The target is a bacterial metal-dependent hydrolase.

Target sequence: MSRSSLYPEQQLQRRALAWALRLKVNPEKVVIERLPGKWGSCAPNGVVKFATDLAAMNDGFQDYVIVHELLHLRYRDHGKFFKAMMTAHVPDWREVEQELSNATTTRTLENRAVRREGSGPSKDES

Starting minibinder sequence: SMNEIPILRNPEEFREYLRSVINEFAEDEGLEVSEEEFQEVLAFLIDVAEIKAAANGGEVRMTKRQWFDILRVALIDDDQ

All structures and outcomes described here are computed predictions, not laboratory measurements.

The first variant makes the replacement E40->V in helix 2 of the binder, where the glutamate lies against the target's F81. Its predicted grip on the target is looser than that of the starting design, which remains the reference, the best design so far. Valine still touches F81, and the backbone of binder Q80 gains a hydrogen bond to target K83. The likely cost is the loss of a long, acidic side chain near the target's positively charged K80.

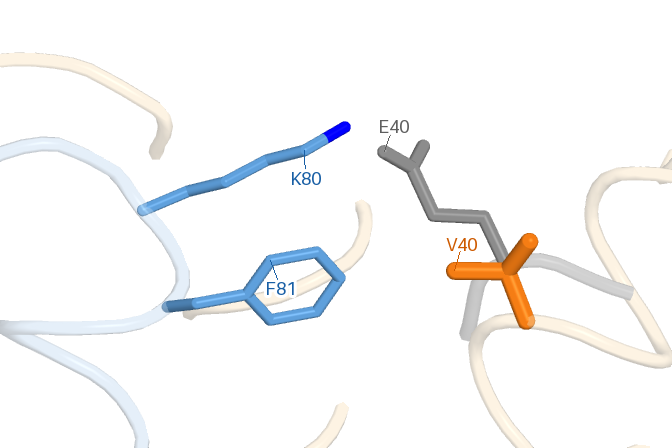
E40->V beside target K80 and F81, with the old side chain in gray, the new one in orange and target residues in blue. In every panel, a dashed line is a polar contact in that particular model; the text follows the consensus of the predictions, so the two can differ.

The next variant combines E40->D with K52->F. Binder E40 touches F81, while K52, also in helix 2, hydrogen-bonds to the backbone of target A88, rests against H89 and sits near the like charge of R22. Predicted binding moves sharply downward. D40 keeps the F81 contact, and F52 meets A88 and H89 but cannot donate the hydrogen bond. Binder V41 and F44 gain contacts with target F81 and Y75, respectively. Either the shorter acid or the lost hydrogen bond could contribute to the decline.

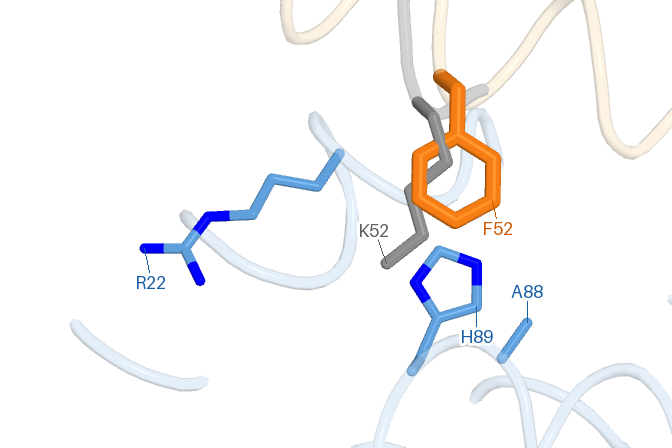
K52->F with target R22, A88 and H89.

K52->F is then made alone, replacing the lysine that links the binder to target A88 and H89. With this replacement, the binder is expected to bind less strongly. The ring touches both residues, but the hydrogen bond is gone, and binder A55 loses contact with target R22. Relieving the charge repulsion apparently does not make up for these losses. The decline is smaller than with the pair, suggesting that E40->D adds a cost of its own despite keeping the charge.

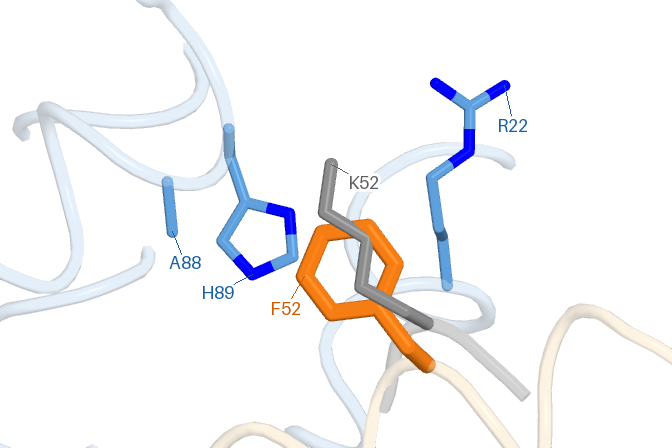
K52->F as a single replacement, near target R22, A88 and H89.

F44->W changes a helix 2 phenylalanine that sits against target F81, A84 and M85. The variant's modelled grip is far looser than the reference's. The prediction does not settle on a reliable binding arrangement, so no new contacts can be assigned. The larger indole ring may not fit the hydrophobic patch that accommodates phenylalanine.

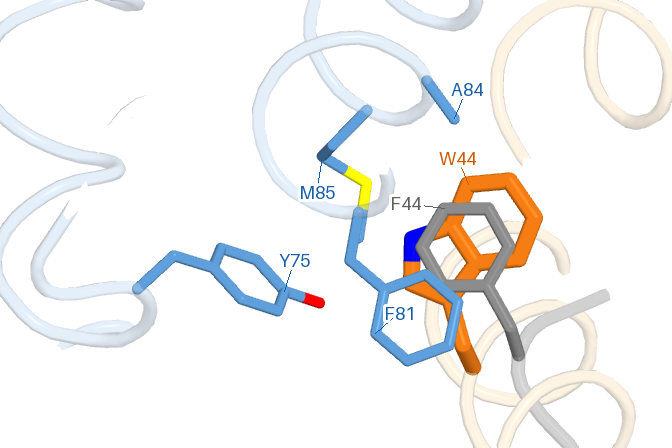
F44->W among target Y75, F81, A84 and M85.

V41->W and K52->S are introduced together in helix 2. V41 has no consistent contact with the target, whereas K52 engages A88 and H89. Predicted binding falls steeply, and the binder's placement on the target becomes uncertain. Serine is probably too short to reach the A88 backbone, and tryptophan may crowd its surroundings, but the two effects cannot be separated.

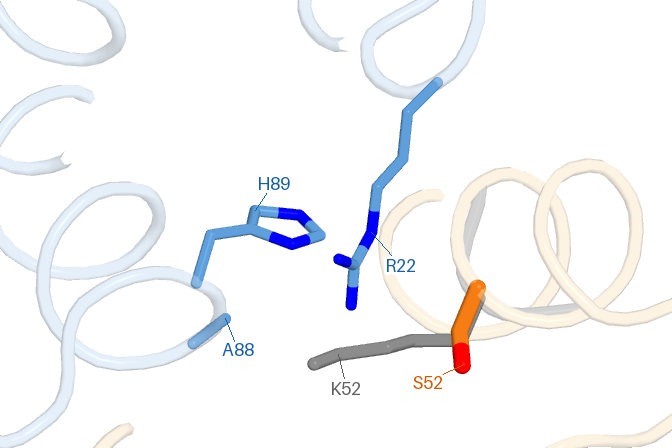
K52->S near target R22, A88 and H89.

Another helix 2 pair is E37->A with I51->N. E37 forms a salt bridge with target K80, and I51 makes nonpolar contacts with L23, M85 and H89. So modified, the binder is expected to bind about as strongly as before, and the reference is unchanged. A37 has no lasting target contact. N51 touches R22, L23 and H89 and hydrogen-bonds to H89 and the R22 backbone, while binder E50 gains a salt bridge with target K24. These polar interactions may offset the lost K80 bridge and M85 contact.

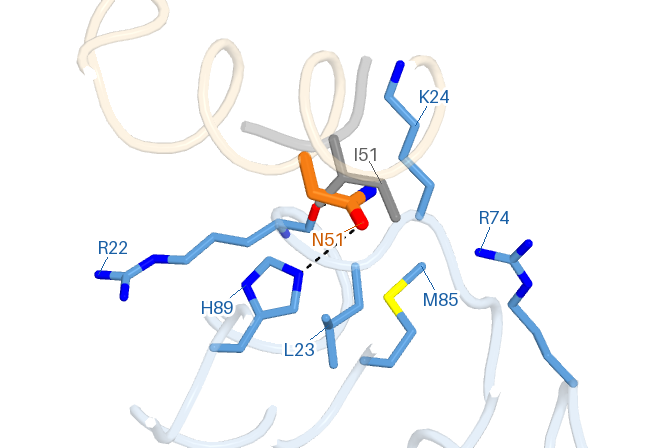
I51->N with target R22, L23, K24, R74, M85 and H89.

F44->I replaces the ring that spans target F81, A84 and M85. This variant's computed grip is looser than the reference's. Of those residues, isoleucine reaches only F81. Binder D47 and I70 gain contacts with M85 and A84, respectively, but binder A74 loses F81. Given the tryptophan result, the patch appears to select for size and shape as well as hydrophobicity.

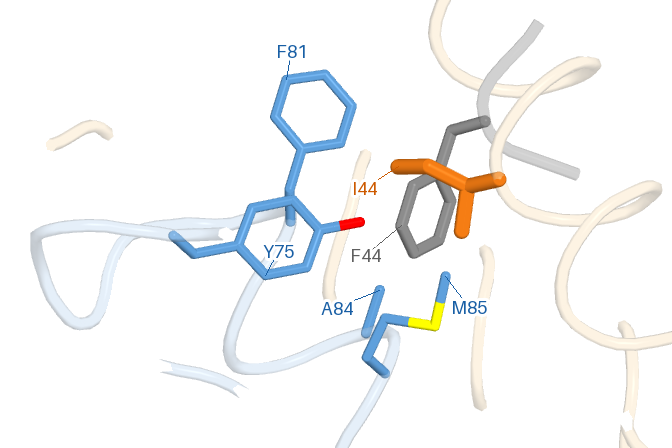
F44->I among target Y75, F81, A84 and M85.

K52->P replaces the helix 2 lysine that contacts target H89 and the A88 backbone. Predicted binding drops sharply, and no dependable model of the complex emerges. Proline cannot supply the side-chain hydrogen bond, and it also lacks the backbone NH needed for regular helical bonding. It probably distorts the helix that presents much of the binding surface.

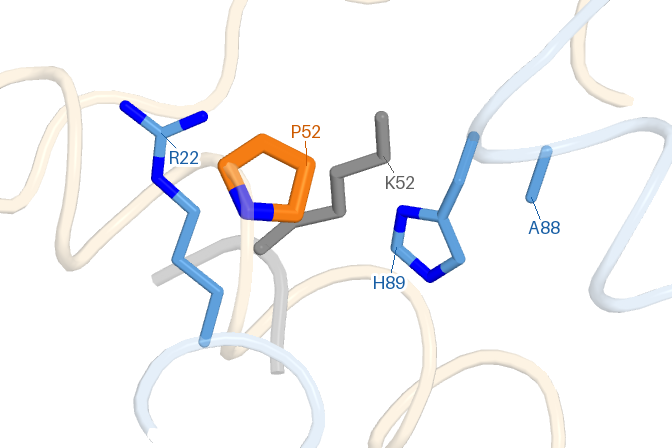
K52->P near target R22, A88 and H89.

E40->R and K52->R change the binder residues that meet target F81 and the A88/H89 site, respectively. With both replacements, the binder is predicted to bind much less strongly. R40 still touches F81, and R52 preserves both the A88 hydrogen bond and the H89 contact. Binder V41 gains F81 and E50 pairs with target K24, while A55 loses R22. These contacts do not explain so large a decline. Placing a positive charge near target K80 is a plausible cause, although the bulkier side chain at 52 could also contribute.

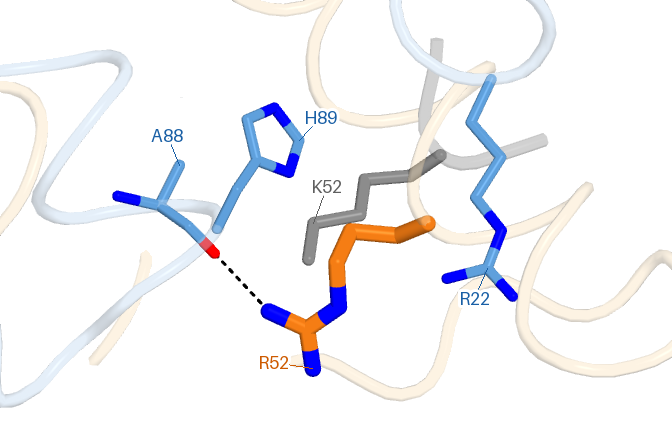
K52->R with target R22, A88 and H89.

F44->I is next paired with D78->H. F44 covers target F81, A84 and M85, while D78, in the binder's C-terminal loop, only grazes K83. The variant's predicted hold on the target is looser than the reference's. I44 again retains only F81, and H78 leans against target K80. The binder also loses the contacts of A55 with R22 and A74 with F81, along with the salt bridge from D77 to R94. The outcome resembles that of F44->I alone, so the histidine offers no evident rescue.

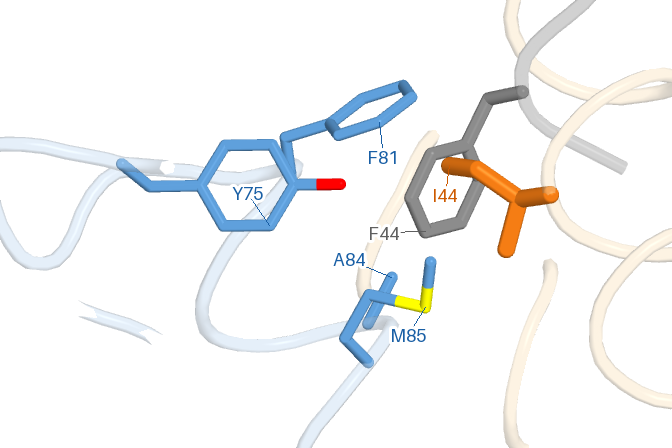
F44->I, from the variant that also carries D78->H, with target Y75, F81, A84 and M85.

V41->F and I51->S alter a binder position with no regular target contact and one that touches L23, M85 and H89. Computed binding moves steeply downward. F41 reaches target F81, while S51 hydrogen-bonds to the R22 backbone but gives up the isoleucine's nonpolar contacts. Binder D47 and E50 form salt bridges with K24 and I70 meets T87, but V48 loses M85 and A74 loses F81. Serine may leave empty a space that asparagine still partly fills, though added bulk at 41 could share the blame.

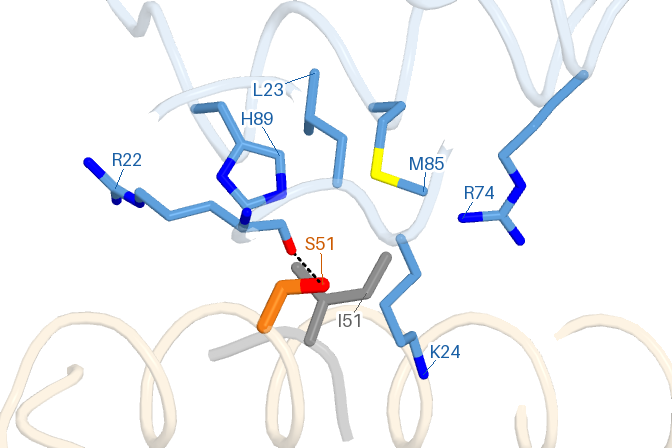
I51->S with target R22, L23, K24, R74, M85 and H89.

D47->F replaces a helix 2 aspartate that forms a salt bridge with target R74. With this replacement, the binder is predicted to bind more strongly, and the variant becomes the reference. F47 lies against target K24, R74 and M85. Lysine and arginine have long aliphatic stems beneath their charged ends, and together with methionine these can cradle an aromatic ring. Burying that surface likely outweighs the loss of an ion pair that must compete with water.

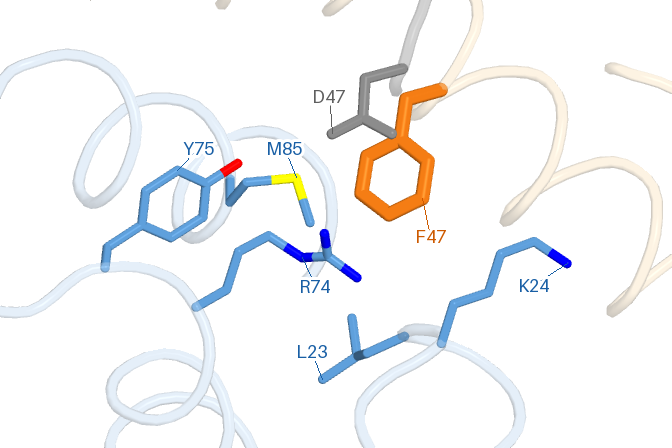
D47->F among target L23, K24, R74, Y75 and M85.

On this F47 background, E40->Y and K52->E replace the binder residues that contact target F81 and the A88/H89 site. The variant's modelled grip is far looser than the reference's. Y40 still meets F81, and E52 forms a salt bridge with R22 but no longer engages A88 or H89. The new ion pair apparently cannot make up for losing those contacts and the acid near K80, although the share of each replacement is unknown.

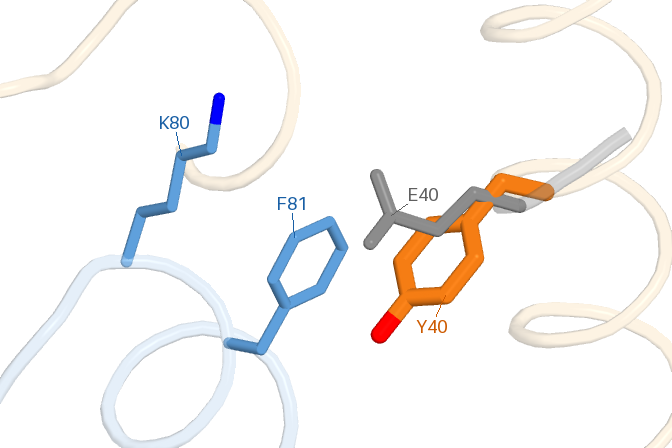
E40->Y beside target K80 and F81.

F47->H changes the binder ring that rests on target K24, R74 and M85. The direction of predicted binding is downward, so F47 stays. Histidine hydrogen-bonds to R74 but loses the phenylalanine's nonpolar contacts, and binder V48 no longer touches A88. As with aspartate, a polar link to R74 seems to be worth less than hydrophobic coverage of this site.

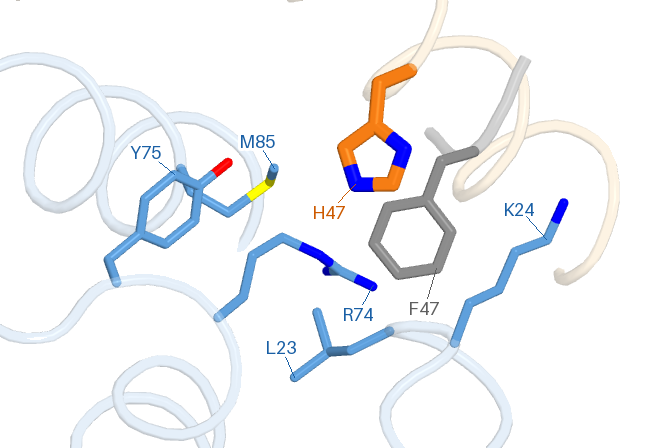
F47->H among target L23, K24, R74, Y75 and M85.

A55->D and I70->Y involve different helices of the binder. A55, in helix 2, touches target R22, and I70, in helix 3, touches A88. Carrying both replacements, the binder is expected to bind much less strongly. D55 forms a salt bridge with R22 and Y70 stays against A88, but binder V48 loses A88, I51 loses H89, and K52 loses its hydrogen bond to the A88 backbone. Either the bulky tyrosine or the new charge pairing may shift helix 2 away from this part of the target.

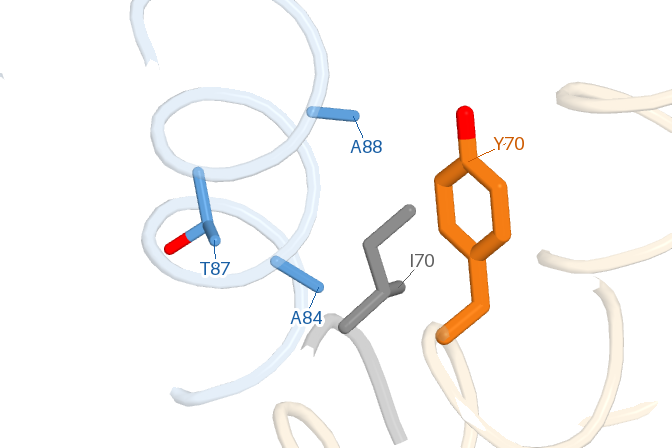
I70->Y with target A84, T87 and A88.

I51->L and D77->E are both conservative replacements. In the current reference, I51 contacts target L23, K24 and H89, and the loop residue D77 forms a salt bridge with R94. The variant's predicted grip is tighter, and it becomes the reference with both replacements retained. L51 keeps the isoleucine's partners and adds M85, while E77 maintains the R94 bridge. Binder V48 loses its contact with A88. Leucine's branching may fit the site better, and glutamate may reach R94 more comfortably, but neither can be credited alone.

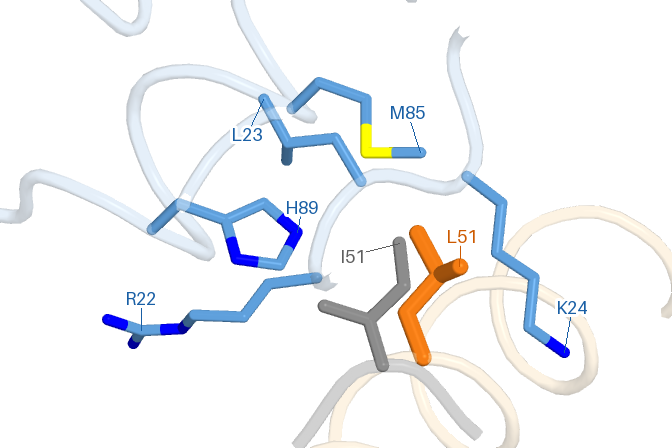
I51->L with target R22, L23, K24, M85 and H89.

V21->T changes a residue in the binder's helix 1 that has no persistent target contact. Predicted binding shows no clear movement in either direction, and the reference keeps V21. Threonine likewise stays clear of the target. A side chain of similar size away from the interface probably leaves the binding surface undisturbed.

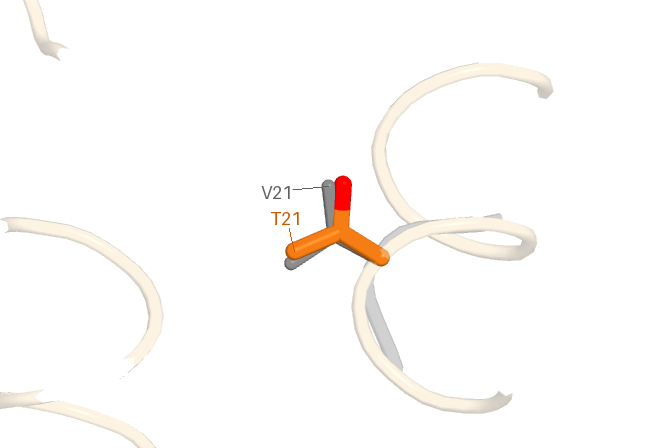
V21->T, with no target residue close enough to be drawn.

The best design overall carries D47->F, I51->L and D77->E. It is predicted to bind far more strongly than the starting design, and its interface is modelled with confidence.

Final sequence: SMNEIPILRNPEEFREYLRSVINEFAEDEGLEVSEEEFQEVLAFLIFVAELKAAANGGEVRMTKRQWFDILRVALIEDDQ

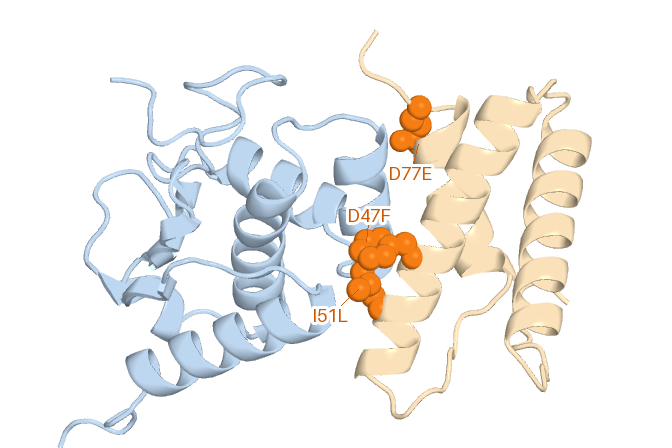
The final complex, with the target in pale blue, the binder in pale orange and the side chains that differ from the start as orange spheres.

For this target, the predictions favor a hydrophobic face on binder helix 2, centered on target M85. Phenylalanine is preferred at 44, against F81, A84 and M85, and at 47, against R74 and M85. V48 also touches M85, and leucine at 51 spans L23, K24, M85 and H89, although asparagine is tolerated there alongside E37->A. Helix 3 extends this face, with I70 against target A88 and V73 against K83 and A84.

Around that core, the predictions favor lysine at 52, which contacts H89 and hydrogen-bonds to the A88 backbone, and acidic side chains facing the target's basic residues. In the final model, binder E37 and E40 pair with K80, E77 with R94, and D79 with K83. Of these acids, E40 has the clearest support, since every variant that replaces it is predicted to bind less strongly.

The predictions disfavor tryptophan or isoleucine at 44, aspartate or histidine at 47, and phenylalanine or proline at 52. Bulky residues at 41 or 70 and serine at 51 also warrant caution, though they appear only in paired replacements. Charge pairing alone is an unreliable guide: both variants that gain a salt bridge to target R22 also lose contacts at A88 and H89, and both are predicted to bind far less strongly.